# Side-chain replacements in a minibinder for a HicB antitoxin

The target is a bacterial type II toxin-antitoxin system HicB family antitoxin: MKTIKITIEFWKEGDLVLARCPELDMVGQGDSLEQAKRNLLEVVEIQFEEMKELGTLEEFLLEAGYTSKDEIMESEKEIIGFDKSFVCLENVA

The starting binder, an 86-residue minibinder: MPEPRTQEELRRQLKRSQRRAMEVLEDFGFRPSEIRSTMLLIDGFKFNLRNDRLTAYVRAFLDGTIRIEVYDRDGNLVFERRLPPQ

Structure prediction before any mutation:
């Protein structure tokens, strides 16, 4: 049984929370961080099952940068940090 | 907070929505394997498809309504359709 490691990014839009997996370009939306993550994982599982039925899952994962060598698949992309900075807008209208 | 849906119901709804959209989109040369950017929203689903000539955006609602827009490479809307609930 193979397991896949995904990154989850969270942000808010109004009162809603979104969870995005950048490696797969999939999103879940919810009223809370927990619900958004749950919905993301739901759509990931549903889409993987559909791609497996179509015979395209392995090609999709390879395009997303995942290796198939081990029990745990990981993407070649590695997040090394997050930052917030100020940039001066010289002529703000 | 809405009641949680079962994973089985969500799977059926998404698969049905994709198949219904594909019945329309096959005329434009799209294939099911081209489905990308799938989103599960509180009120439905979104996904898109892209081939060499066109990009399709699909919005499916929980009541079964589906809205389809197809754009060419220049960003012009070349097709728009609303499918009512089944």
């Amino acid at each position: 049984m193979k397991t896949i490691k995904i990154t989850i990014e969270f942000w808010k839009e109004g009162d809603l929370v979104l969870a995005r997996c950048p490696e797969l370009d999939m999103v879940g939306q919810g009223d809370s961080l927990e619900q958004a993550k749950r919905n993301l994982l739901e759509v990931v599982e549903i889409q993987f099952e559909e791609m497996k039925e179509l015979g395209t899952l392995e090609e999709f994962l390879l395009e997303a940068g995942y290796t198939s060598k081990d029990e745990i698949m990981e993407s070649e992309k590695e997040i090394i940090g997050f930052d917030k900075s100020f940039v001066c807008l010289e002529n703000v209208a | 907070m809405p009641e949680p849906r079962t994973q089985e119901e969500l799977r059926r709804q998404l698969k049905r929505s994709q198949r219904r959209a594909m019945e329309v989109l096959e005329d434009f040369g799209f294939r099911p394997s081209e489905i990308r950017s799938t989103m599960l929203l509180i009120d439905g689903f979104k996904f898109n498809l892209r081939n060499d000539r066109l990009t399709a955006y699909v919005r499916a609602f929980l009541d079964g309504t589906i809205r389809i827009e197809v754009y060419d490479r220049d960003g012009n809307l070349v097709f728009e359709r609303r499918l009512p609930p089944q």

The binder's first strand pairs with a target strand around V27 and Q29. Its first helix lies along a target helix bearing the acidic E42, E45, E49 and E53, the hydrophobic V43 and I46, and the polar Q47.

Nothing here is measured in a lab: every structure and outcome is a computed prediction. Each design is built on and compared with the best one so far, called the template.

## I42P

Binder I42, in the loop after the first strand, makes a backbone hydrogen bond to target Q29 and rests on G30. What does proline do here?

It is predicted to weaken binding greatly, and no reliable pose emerges. Proline lacks an amide hydrogen and restricts the backbone, which probably disrupts the end of the strand pairing.

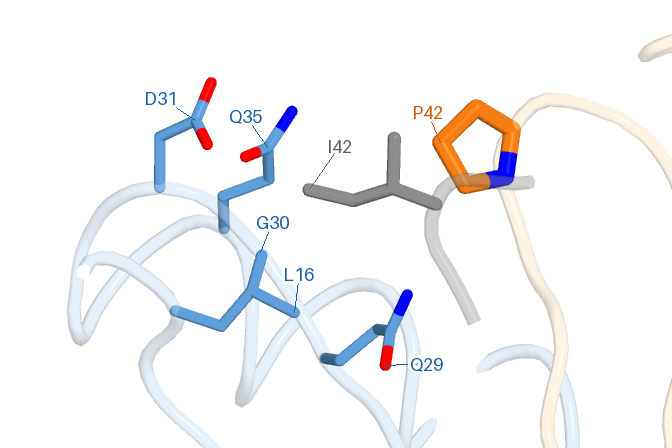
I42P near target Q29 and G30, with the old side chain gray, the new one orange and target residues blue. Dashes in these pictures mark polar contacts in a single prediction; the description keeps to bonds found in a majority of the models.

## I42L

How does leucine fare in the same spot against target Q29 and G30?

This design is predicted to bind better and becomes the template. L42 keeps the hydrogen bond and the G30 contact while also packing against Q29. Moving the branch away from the backbone may ease the fit.

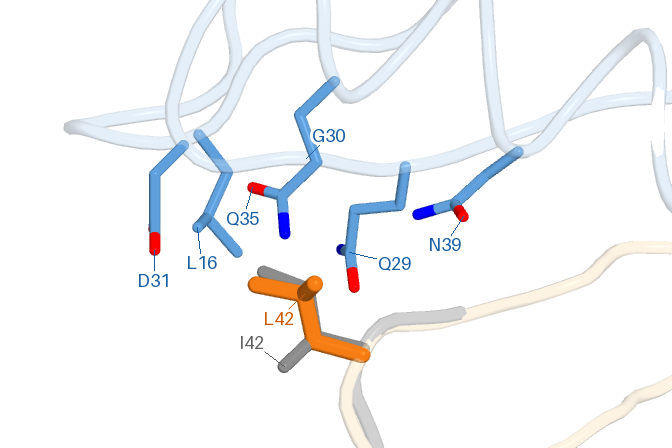
I42L near target Q29, G30 and N39.

## K15E + R36E + L40M

Binder K15 forms salt bridges with target E49 and E53, and R36 pairs with E63 and touches F60. L40 bonds through its backbone to target V27 and Q29 and covers N39, E42 and V43. What follows from two charge reversals and a methionine?

The combination is computed to be very unfavorable, with no dependable pose. Repulsion between glutamates is a likely cause, though L40M may contribute.

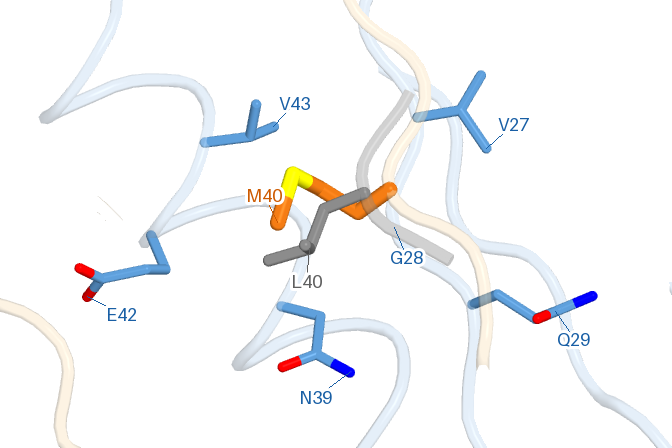
L40M, laid onto the earlier design's pose, near target N39, E42 and V43.

## I35F + T38A + M39G

Binder loop residue I35 only grazes target Q47. On the strand, T38 makes a backbone bond to target V27 and contacts V43 and Q47, while M39 rests on V27. What happens when the first grows and the others shrink?

Binding is predicted to strengthen greatly, and this design becomes the template. F35 packs against target M26, Q47, M51 and F60. A38 keeps the backbone bond and the Q47 contact, while G39 makes little contact. The ring plausibly fills a largely hydrophobic pocket, with alanine leaving it room, but the three effects cannot be separated.

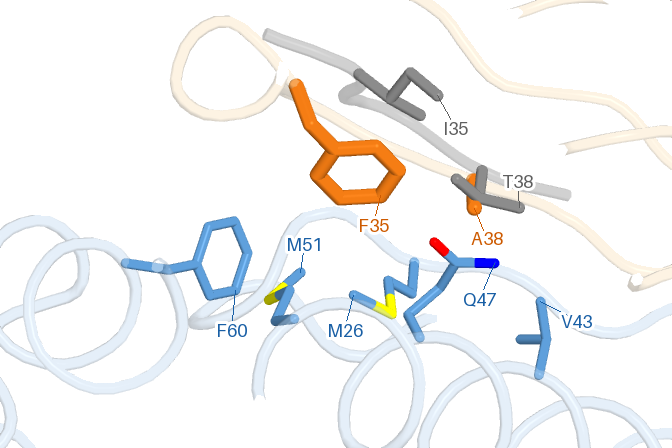
T38A and I35F near target M26, Q47, M51 and F60.

## K15F + F35G + A38V

Binder K15 touches target I46 and pairs with E49, F35 occupies the pocket, and A38 sits against Q47. What comes of redistributing the bulk?

The design is predicted to bind far worse. F15 lies on target E50 without a salt bridge, and G35 has no lasting contact, although V38 adds a backbone bond to D25. The emptied pocket and lost charge probably both matter.

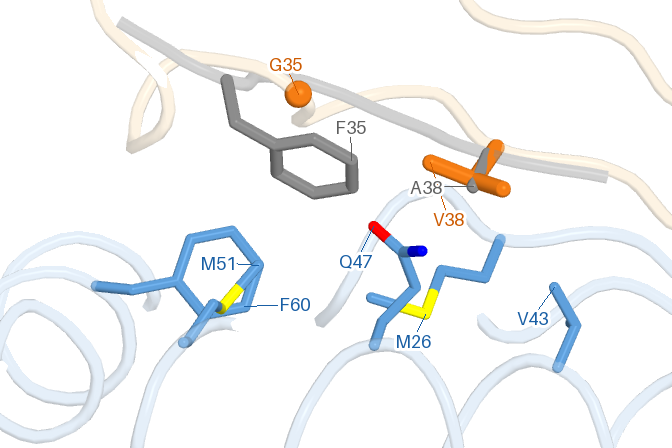
A38V and F35G near target M26, Q47, M51 and F60.

## Q7N + F35D + R36K

Binder Q7 brushes target E42, F35 sits among M26, M51 and F60, and R36 pairs with E63. How do two conservative replacements and an aspartate fare?

Together they are computed to be strongly unfavorable. N7 packs against target E42, but D35 leaves the pocket and K36 loses the salt bridge. A short, charged side chain seems ill suited to replace the ring.

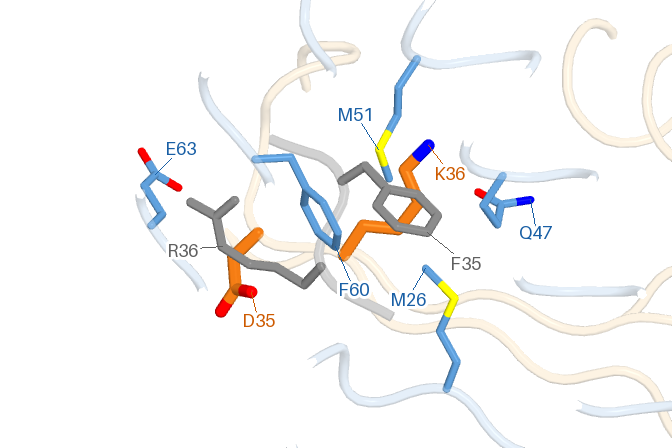
R36K and F35D near target M26, M51, F60 and E63.

## Q7K + R11F + L41Q

Binder Q7 skims target E42, R11 pairs with E42, E45 and E49 and lies over I46, and L41 contacts Q29. What if the positive charge moves one helical turn and position 41 becomes polar?

These replacements are predicted to weaken binding sharply. K7 pairs with target E45, and Q41 still touches Q29. F11 packs against target E42, E45 and I46 but cannot offset the acidic charges, a likely cost.

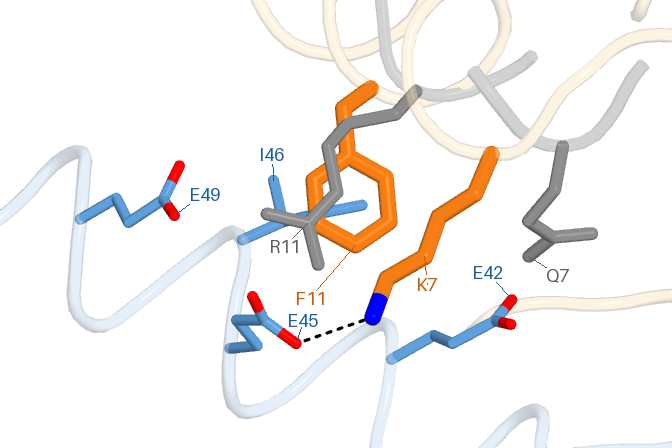
R11F and Q7K near target E42, E45, I46 and E49.

## L14V + S33Y + A38Q

Binder L14 lightly touches target I46, S33 grazes T56 and E59, and A38 contacts Q47. What do valine, tyrosine and glutamine bring?

The result is predicted to bind much worse. V14 packs against target I46, Y33 hydrogen-bonds to E50, and Q38 reaches M26 and hydrogen-bonds to Q47. However, binder F35 loses target M26, Q47 and F60, suggesting that Q38 competes for its space.

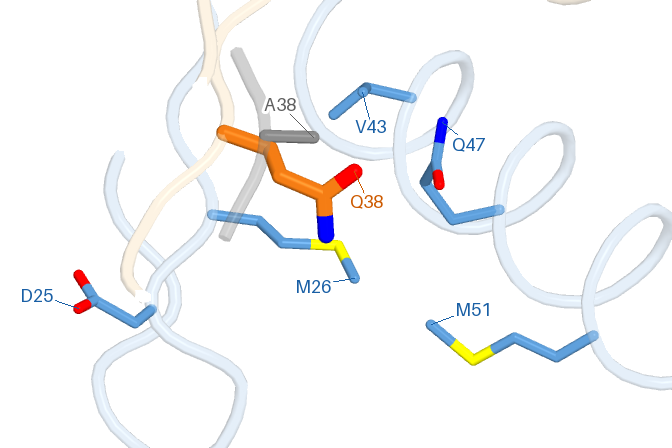
A38Q near target M26, Q47 and M51.

## K15R + R36Q + L40T

Binder K15 engages target I46 and E49, R36 pairs with E63, and L40 covers N39, E42 and V43. How does this set of replacements fare?

It is computed to be highly unfavorable and yields no trustworthy pose. Threonine may cover target V43 poorly, and glutamine removes a charge, but neither is tested alone.

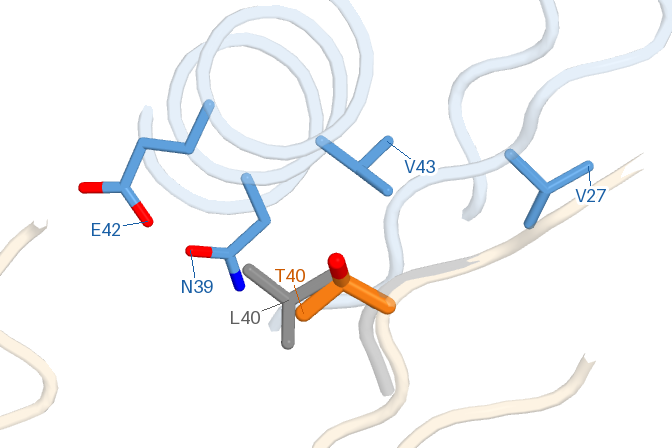
L40T near target V27, N39, E42 and V43.

## R11G + Q18G + F35I

Binder R11 pairs with the target's glutamates, Q18 hydrogen-bonds to Q47, and F35 fills the pocket. What do two glycines and a return to isoleucine do?

They are predicted to weaken binding greatly. The glycines give up those polar bonds, and I35 only grazes target Q47 and F60. Glycine may also destabilize the binder's helix.

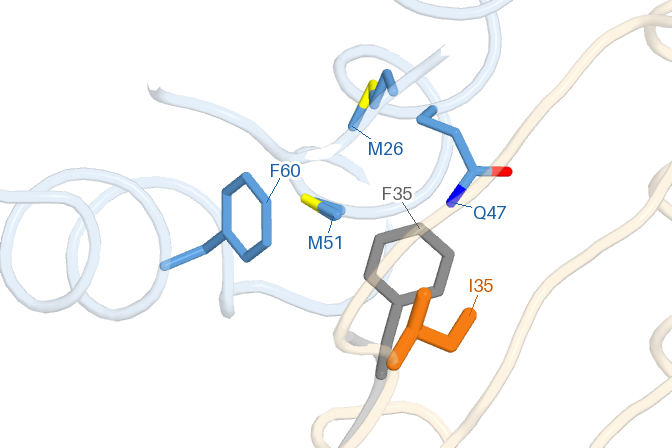
F35I near target M26, Q47, M51 and F60.

## S33E + F35A + R36G

Binder S33 lies near target T56 and E59, F35 is in the pocket, and R36 reaches E63. What comes of reworking this stretch?

The design is predicted to bind far worse. E33 rests on target T56, but A35 makes no steady contact and G36 cannot form the salt bridge. Losing the ring is again a probable cause.

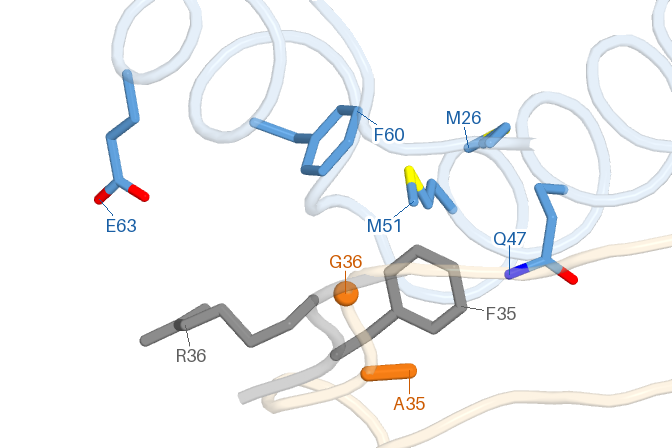
F35A and R36G near target M26, M51, F60 and E63.

## E3D + L14Y + M22R

Binder E3 and M22 have no stable target contact, and L14 just brushes target I46. Do replacements at these positions matter?

The set is computed to be favorable and becomes the template. R22 packs against target L54, D3 stays clear, and Y14 still only skims I46. Binder R36 loses its salt bridge to target E63. Extra packing and positive charge near an acidic surface may help, though no replacement is isolated.

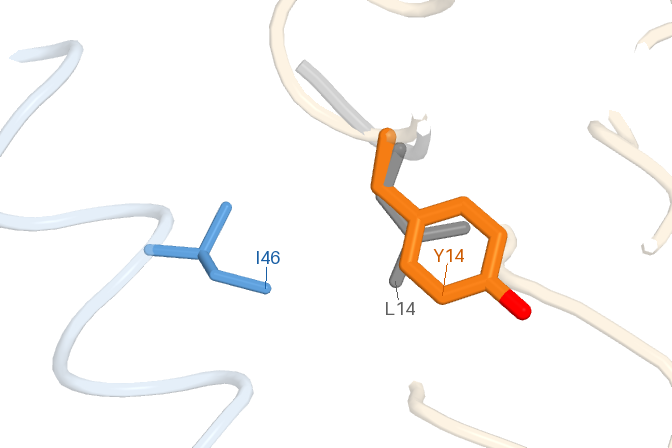
L14Y near target I46.

## Q7K

In this template, binder Q7 packs against target E42 and hydrogen-bonds to it. What does lysine do on its own?

Predicted binding is essentially unchanged, so the template stays. K7 forms salt bridges with target E42 and E45, perhaps merely trading one exposed polar interaction for another. This suggests that R11F or L41Q drives the earlier Q7K + R11F + L41Q result.

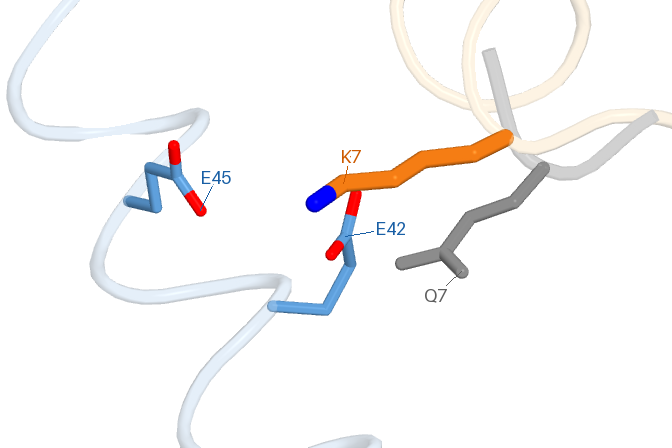
Q7K near target E42 and E45.

## E34D + K46S + L62F

Binder E34 and L62 make no lasting target contact, and K46, on the second strand, grazes target V27. What is the effect of replacing all three?

The change is computed to be about neutral and is not kept. None of the new residues steadily touches the target, which may explain the tolerance.

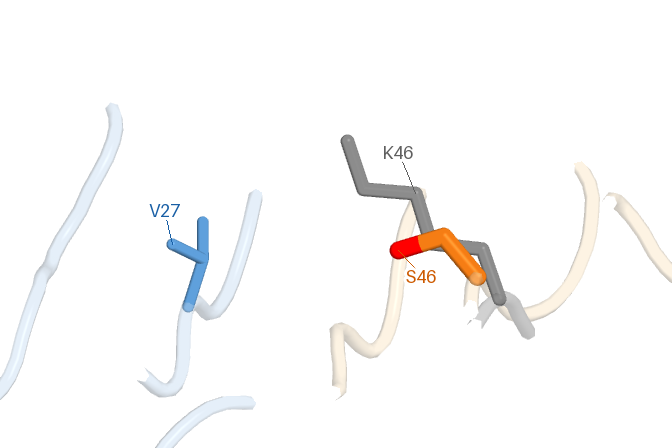
K46S near target V27.

## Q7Y + A38K + L41N

Binder Q7 hydrogen-bonds to target E42, A38 has backbone bonds to D25 and V27 and touches Q47, and L41 rests on Q29. How do tyrosine, lysine and asparagine fare?

The design is predicted to bind much worse, without a reliable pose. Lysine may be too long for position 38, although the other replacements could share the blame.

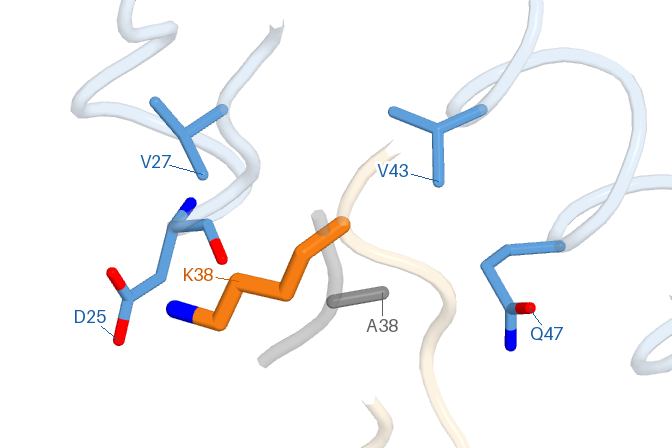
A38K, laid onto the earlier design's pose, near target D25, V27 and Q47.

## G39M + L40H + L42H

Binder G39 skims target V27 and V43, L40 covers N39, E42 and V43, and L42 lies on Q29 and G30. What do methionine and two histidines change?

They are predicted to weaken binding. M39 contacts target V27, and H40 keeps leucine's contacts and hydrogen-bonds to E42. H42 retains its backbone bond but loses its packing. That loss, and a polar ring over target V43, may outweigh the gains.

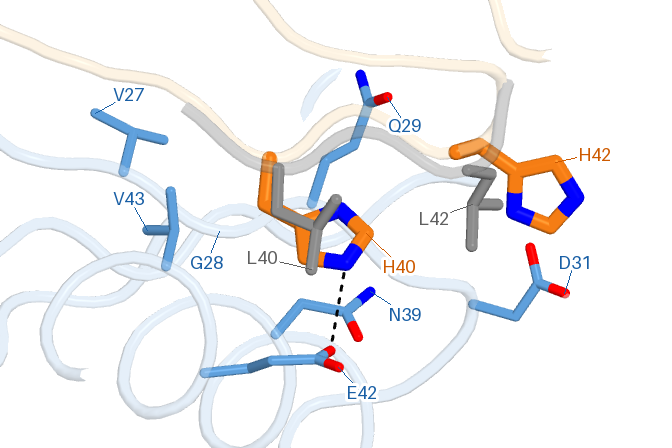
L40H and L42H near target Q29, E42 and V43.

## Q7R + Q18R + G39M

Binder Q7 and Q18 hydrogen-bond to target E42 and Q47 respectively, and G39 sits near V27. What happens with longer side chains at all three?

The outcome is computed to be strongly unfavorable. R7 pairs with target E42 and E45, R18 keeps the Q47 bond and touches E50, and M39 rests on V27. Yet binder F35 loses target M26 and Q47, and R22 leaves L54, so the added bulk may disturb packing around the pocket.

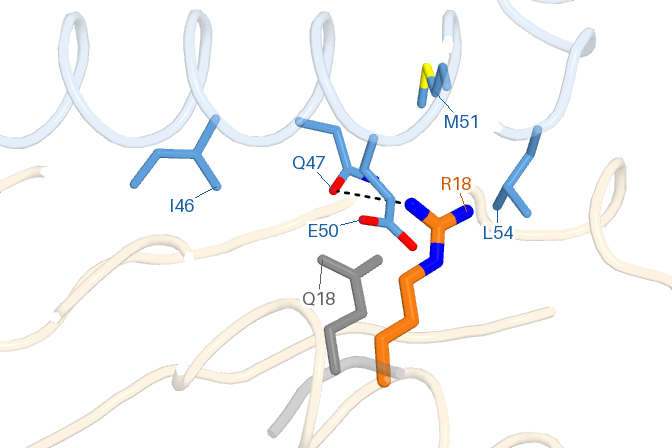
Q18R near target Q47, E50 and M51.

## R11H + S37A + A38K

Binder R11 pairs with target E42, E45 and E49, S37 rests on D25, and A38 contacts Q47. What do histidine, alanine and lysine do here?

Binding is predicted to weaken greatly. H11 touches target I46 and E49 without salt bridges, and A37 leaves D25, which now pairs with K38. The pose shifts, and binder Q18 loses its bond to target Q47. Lost charge at 11 and crowding at 38 are both plausible causes.

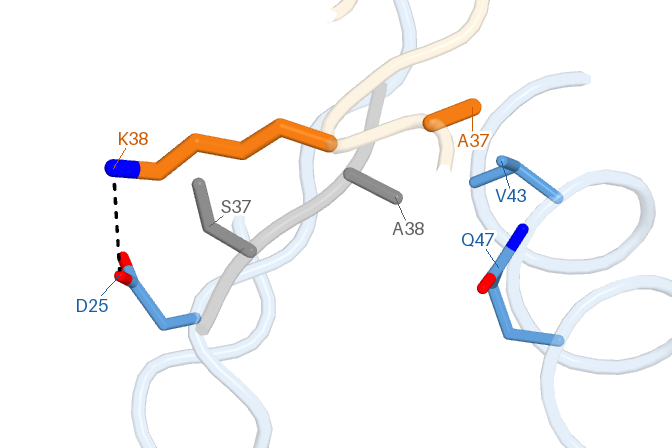
A38K and S37A near target D25, V43 and Q47.

## S17A

Binder S17, in the first helix, has no steady target contact. Does alanine make a difference?

The design is predicted to bind worse. A17 makes no contact either, and although binder Q7 loses its hydrogen bond to target E42, the contacts offer no clear explanation.

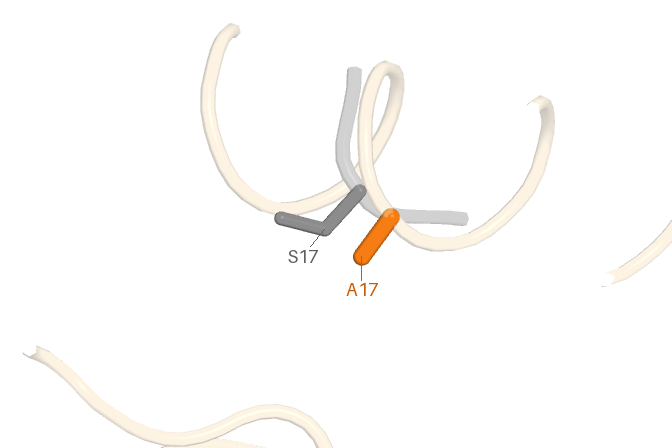
S17A, with no target residue close enough to be drawn.

## What the predictions favor

The best design carries I42L, I35F + T38A + M39G and E3D + L14Y + M22R. It has a confidently modelled interface and is predicted to bind far better than the start.

Its sequence: MPDPRTQEELRRQYKRSQRRAREVLEDFGFRPSEFRSAGLLLDGFKFNLRNDRLTAYVRAFLDGTIRIEVYDRDGNLVFERRLPPQ

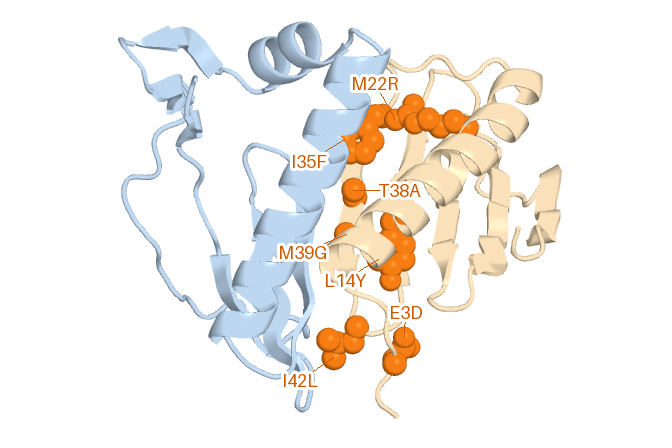
The final complex, with the target pale blue, the binder pale orange and side chains that differ from the start as orange spheres.

The predictions favor phenylalanine at binder position 35, in the pocket formed by target M26, Q47, M51 and F60. They also favor a strand paired with target D25, V27 and Q29, with small residues at 38 and 39 and leucines at 40 and 42. Binder F45 adds packing on target V43, I46 and Q47.

Along the binder's helix, they favor R11 and K15 facing the target's glutamates, Q18 bonded to Q47, and R22 on L54. Position 7 accepts glutamine or lysine.

They argue against proline at 42, a small or charged residue at 35, bulk at 38, and loss of positive charge at 11 or 15. Most of this evidence comes from combined replacements, so individual contributions remain inferences. Extra salt bridges or hydrogen bonds do not guarantee better predicted binding, especially when F35 is dislodged.